# Mutating a minibinder against an anti-sigma factor antagonist

The target was an anti-sigma factor antagonist from Phycisphaerae, possibly one domain of a larger protein.

Target sequence: MSELRTSTEMVPSARVEGDALVLSVRGEIDLHNSPELRTEVLDLLNKQSPKRLILNLGQVPYMDSSAIAVLVESLQKVRKSGGRVLLTDLQPRVKSLLEIARLGSIFVICKDEAEALTK

The site was mostly helical, spanning target S65 to K80 and L97 to I106, along with L31 and R38. It mixed hydrophobic side chains with charged and polar ones.

The 91-residue starting binder: GLEEIRKKMEEVLEGDGVDKEKVKEKLKEMKEALEALGVPEKYLKIFEKLLEALEEVDEDSEFEILRIFVGAIYYFNKALEEKEKEKKKNQ

The two are predicted to dock like this:
């Protein structure tokens, strides 16, 4: 397990566990602040090239379609190296957003990080 | 149709980039499908705004094209959900 430095308060922690890059995300994510989240996630993906990108969304009470686009782009990048994106600790509004968009099935939805690390 | 939209998302996930002209064509198809279903006018206006936004985006701005497409998918499915609720209310 290897802790990584992060540059935004929207990603309070990042670490490597085996082939997994594990990020905690914090705050409401929308059109206004999603570019900053995008930049940090892509920077970490470029450096780590993980097989699993695990995003803990337990501190994310709200997302909109711009935030979903960041998740989709992250998946696109990780799939180029044969990997997956796993989402954990979803709050009800975020879970509902993914269900409405019908995009939940392209991600691996887990209860928590422990489950995601077993996948 | 709806099957075509699902296939396009898979192409984005598999592909080497997001093609502005293909996304524009898909958005027009989605708008036409919503018109045929008789969804509330606000959704048709949302698609007009999305097509206008897409026209202004450079062909090389892949993330912006993706963001518009994801927005279109969200509002398309939201419009279908609202139409389905209307049908159940009238049963």

Binder helix 4 faced the site with F63, L66, R67, V70, Y74, N77 and K78, while helix 1 contributed M9, L13 and E14. Nothing was tested at the bench: all structures and effects on binding are a model's predictions. Each step mutated the current lead, the best binder so far, and was compared with it.

## Step 1: R67->Y

R67->Y lowered predicted affinity. In helix 4, the arginine had lain against target L31, S66 and A69. Tyrosine kept the first two but missed A69, and binder F63 lost target E73, although new contacts formed elsewhere. A rigid ring may fit here less well than a flexible chain. The starting design remained the current lead.

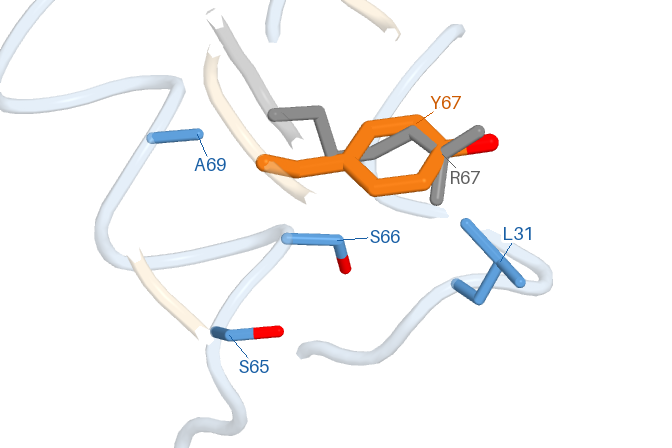
R67->Y near target L31, S66 and A69, with the old side chain gray, the new one orange and target residues blue. Here and below, any dashes link polar atoms that lie close in one sampled model; the text counts only contacts that most of the models share.

## Step 2: K49->R

K49->R left predicted affinity about level and was not kept. Neither side chain at this helix 3 position had a steady target contact. The salt bridge from binder E14 to target R79 disappeared at no evident cost.

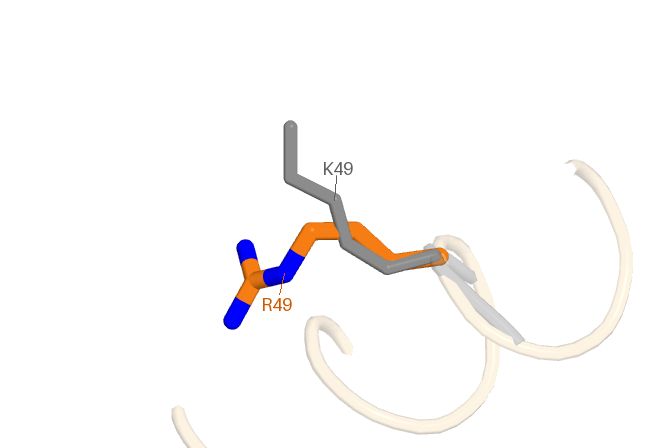
K49->R, with no target residue close enough to draw.

## Step 3: E81->R

With E81->R, the design was expected to be a stronger binder and became the current lead. Glutamate in helix 4 had only grazed target I100, whereas arginine packed against it, plausibly using its longer hydrocarbon stem. Binder E14 also settled against target R79, and binder I73 against target L103.

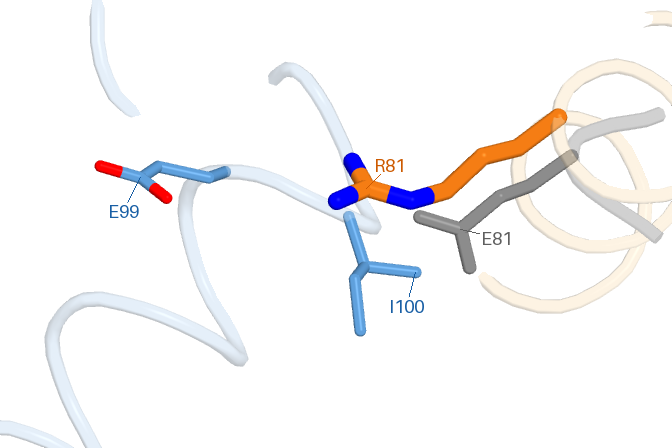
E81->R beside target E99 and I100.

## Step 4: K26->L and V70->I

K26->L and V70->I together raised predicted affinity, and both were carried forward. Position 26, in helix 2, had no steady target contact before or after. In helix 4, isoleucine kept valine's contacts with target S65, I68 and A69 and, being one carbon larger, also reached V72 and L103. Binder V12 gained a backbone hydrogen bond to target Q76, and binder D16 a salt bridge to target K80. This step alone could not apportion the credit.

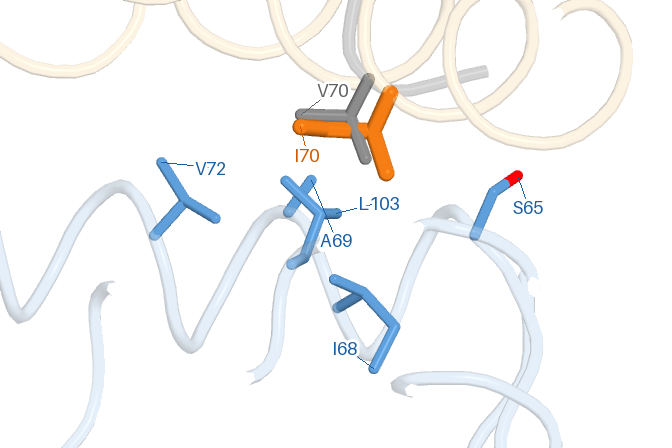
V70->I among target S65, I68, A69, V72 and L103.

## Step 5: E14->Q

By the model, E14->Q made binding neither more nor less likely. In this lead, the helix 1 glutamate scarcely met target R79. Glutamine packed against it and formed a hydrogen bond, and binder R6 reached target R102, but these additions brought no clear benefit. E14 stayed.

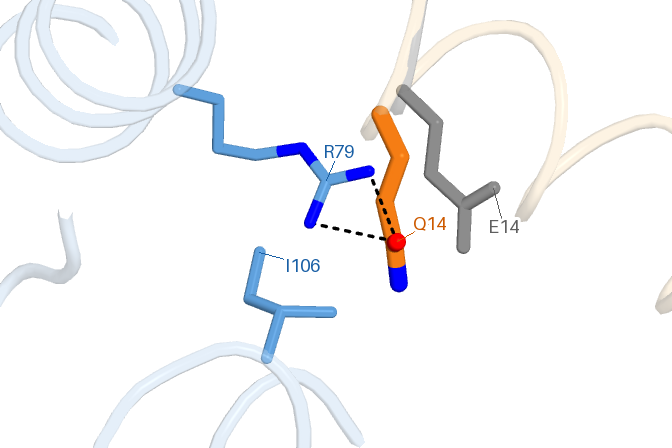
E14->Q near target R79 and I106.

## Step 6: F63->P and Y74->F

Predicted affinity fell sharply with F63->P and Y74->F, so both helix 4 mutations were discarded. F63 had covered target R38, A69, V70 and E73, while proline reached only R38. Without its hydroxyl, residue 74 kept target L97 and A101 but lost I100. The binder shifted, separating its I73 from target L103 and its K78 from target I100. Proline can also disturb a helix, but either mutation could have contributed.

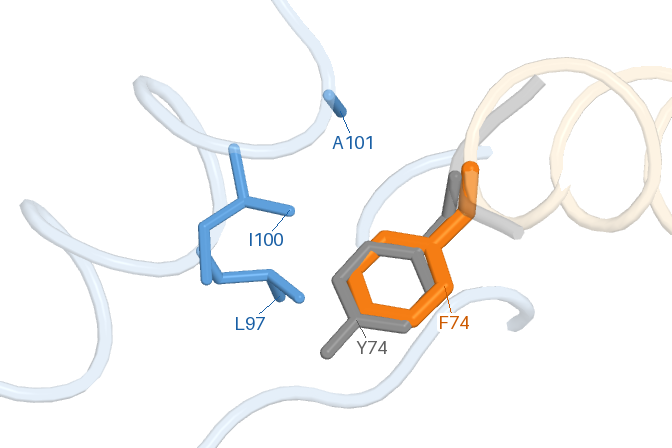
Y74->F near target L97, I100 and A101.

## Step 7: G17->H

G17->H made little difference to predicted binding and was set aside. The loop glycine had brushed target Q76, and histidine found no steady partner. Binder D16 lost its salt bridge to target K80, suggesting that this pairing was dispensable.

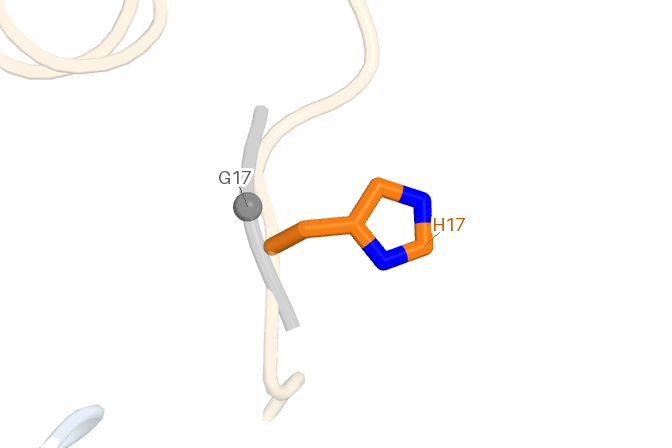
G17->H, with no target residue within drawing range.

## Step 8: F63->R

The F63->R variant was expected to be a much weaker binder and was dropped. Arginine gave up target A69, V70 and E73 and lay against P35 and R38, putting two positive charges close together. Binder E62 also came near the like-charged target E73, and binder I70 lost target V72. Repulsion probably compounded the loss of hydrophobic packing, outweighing new helix 1 contacts with target I106.

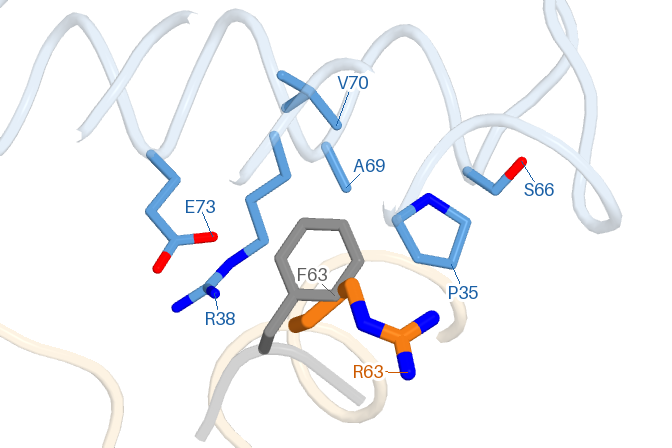
F63->R with target P35, R38, A69, V70 and E73.

## Step 9: E10->I

E10->I made the design more likely to bind, by the model, and gave a new current lead. The helix 1 glutamate had no steady target contact, and isoleucine only skimmed target S105 and I106. More changed nearby: binder R6 formed hydrogen bonds to target S105 and the backbone of R102, while binder L13 traded target L103 for I106. Replacing a charge with a hydrophobic group may have let the helix seat better.

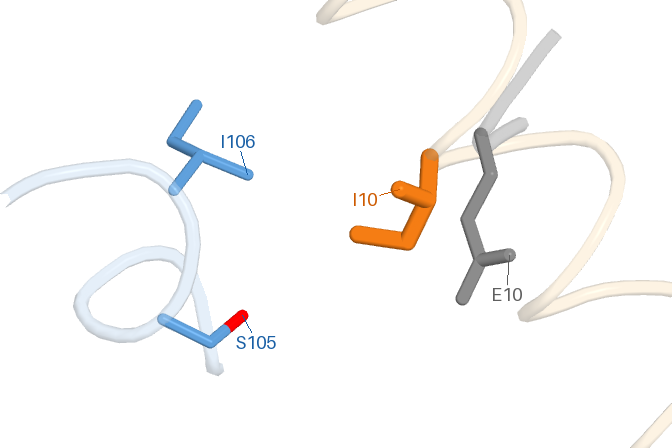
E10->I beside target S105 and I106.

## Step 10: E56->K and K83->A

Predicted affinity held roughly steady after E56->K and K83->A. These positions, in helices 3 and 4 respectively, had no lasting target contact in either form, which fitted the outcome. Neither mutation was kept.

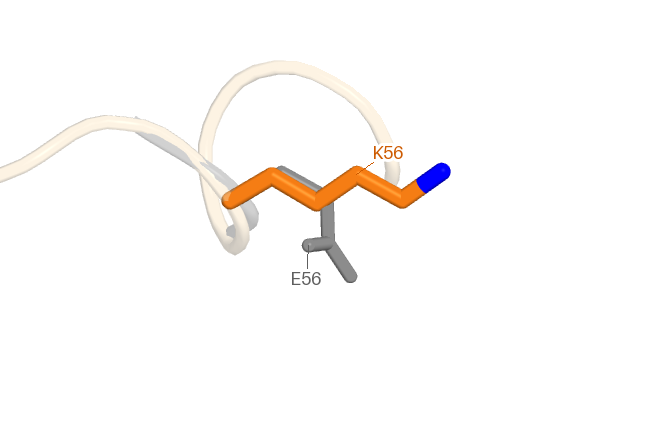
E56->K, with no target residue near enough to show.

## Step 11: E14->Q and F63->G

Combining E14->Q with F63->G gave a weaker predicted binder, leaving the current lead unchanged. By now, E14 had a salt bridge and a backbone hydrogen bond to target R79 and packed against R79 and I106. Glutamine lost only the salt bridge. Glycine at 63, lacking a side chain, left target A69 and V70 and only grazed R38 and E73. Since E14->Q alone had been neutral in an earlier lead, the missing ring was the likelier cause.

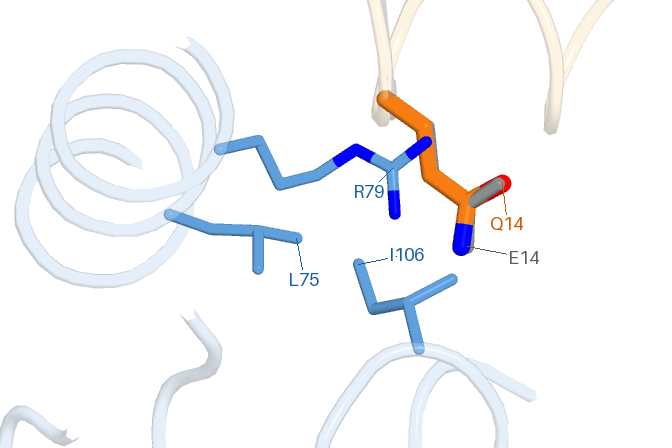
E14->Q near target L75, R79 and I106.

## Step 12: V12->A

Trimming helix 1 with V12->A made binding less likely, by the model, so valine stayed. The backbone hydrogen bond to target Q76 faded to a marginal contact. Binder R6 lost both hydrogen bonds, and binder D16 its salt bridge. Alanine has the same backbone atoms, so the effect was presumably indirect, perhaps through the positioning of the helix.

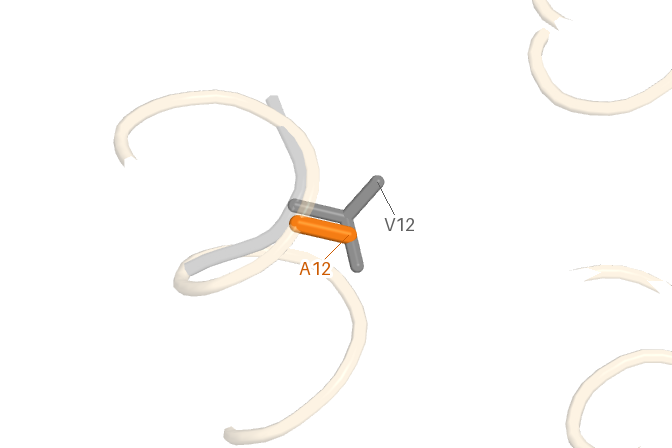
V12->A, with no target residue close enough to appear.

## Step 13: E14->L

E14->L was expected to bind about as well as the current lead and was not adopted. Leucine gave up the salt bridge to target R79 but kept the backbone hydrogen bond and the packing on R79 and I106, adding L75. As with glutamine, the negative charge appeared optional.

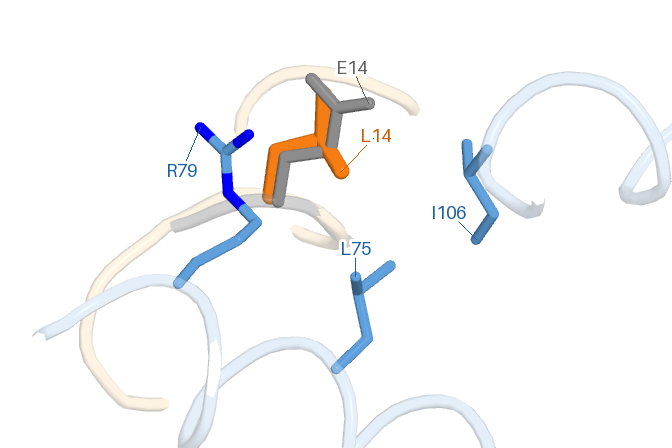
E14->L among target L75, R79 and I106.

## Step 14: V18->L and L66->F

V18->L with L66->F caused a large drop in predicted affinity, and neither was retained. Loop residue 18 barely reached target Q76 in either form. In helix 4, phenylalanine kept leucine's contacts with target V72 and E73 but exchanged A69 for Q76. Binder R6 also lost its hydrogen bond to target S105. The ring may have been too bulky, though the mutations were not tried separately.

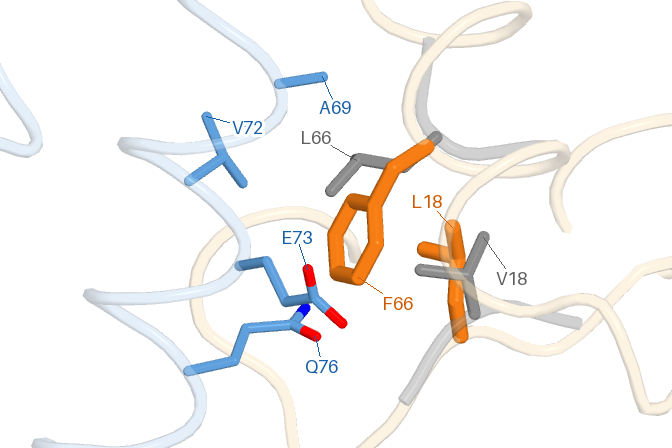
L66->F and V18->L with target A69, V72, E73 and Q76.

## Step 15: F63->E

Predicted affinity fell with F63->E, and phenylalanine was retained. Glutamate formed a salt bridge with target R38 but lost A69, V70 and E73. Binder L66 also left target A69, and binder E62 approached the like-charged target E73. A complementary charge apparently could not replace the ring's broad packing.

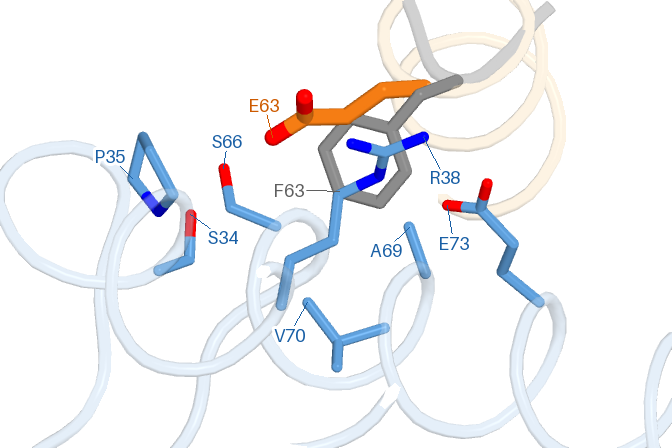
F63->E with target R38, A69, V70 and E73.

## Step 16: I70->V

Reverting with I70->V left predicted affinity essentially unchanged, and the current lead kept isoleucine. Valine still met target S65, I68 and A69 but not V72 or L103. Those extra contacts thus seemed to matter little in this background. The gain in step 4 may have involved K26->L, though its contacts offered no explanation.

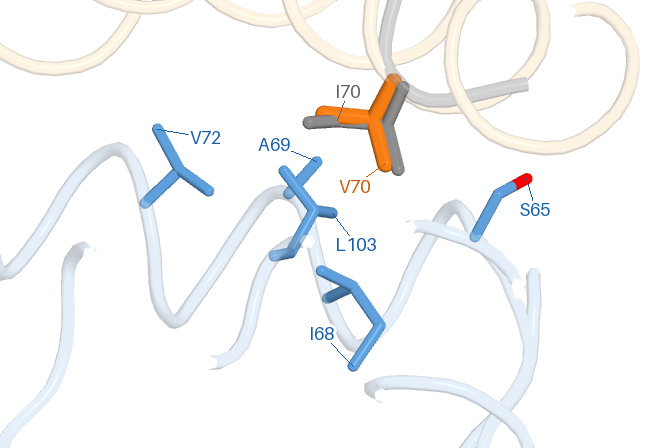
I70->V among target S65, I68, A69, V72 and L103.

## The resulting design

The best design came from step 9 and carried E10->I, K26->L, V70->I and E81->R. It was expected to be a far stronger binder than the start, with a confidently predicted interface.

Final sequence: GLEEIRKKMIEVLEGDGVDKEKVKELLKEMKEALEALGVPEKYLKIFEKLLEALEEVDEDSEFEILRIFIGAIYYFNKALREKEKEKKKNQ

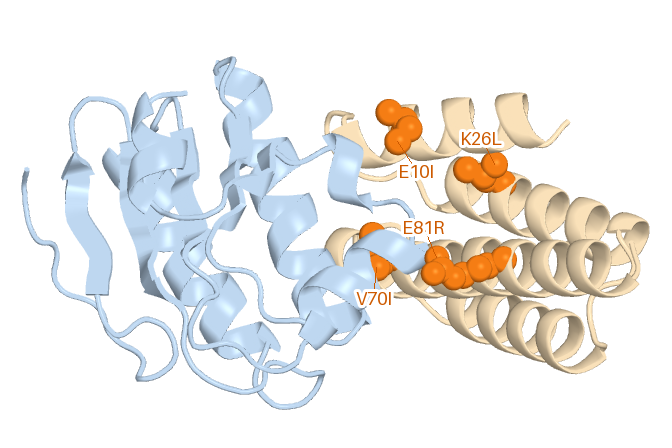
The final complex, with the target pale blue, the binder pale orange and side chains that differ from the start as orange spheres.

## What this target wants from a binder

The predictions favored a largely hydrophobic face on helix 4. Binder F63 covered target R38, A69, V70 and E73, and every design replacing it fared worse. Beside it, the models favored keeping leucine at 66 against target A69 and V72, and accepted valine or isoleucine at 70. Binder I73, Y74, N77 and K78 continued the interface across target L97 to L103, though none was tested alone. Arginine was preferred over tyrosine at 67, and over glutamate at 81 beside target I100.

On helix 1, the predictions favored isoleucine at 10 and valine at 12, with binder R6 hydrogen-bonding to target R102 and S105 and binder L13 packing on target V72 and I106. Position 14 accepted charged, polar or hydrophobic side chains beside target R79.

The models argued against a charged or very small residue at 63, especially a positive one next to target R38, and against trimming V12. More tentatively, they disfavored proline at 63 and extra bulk at 66.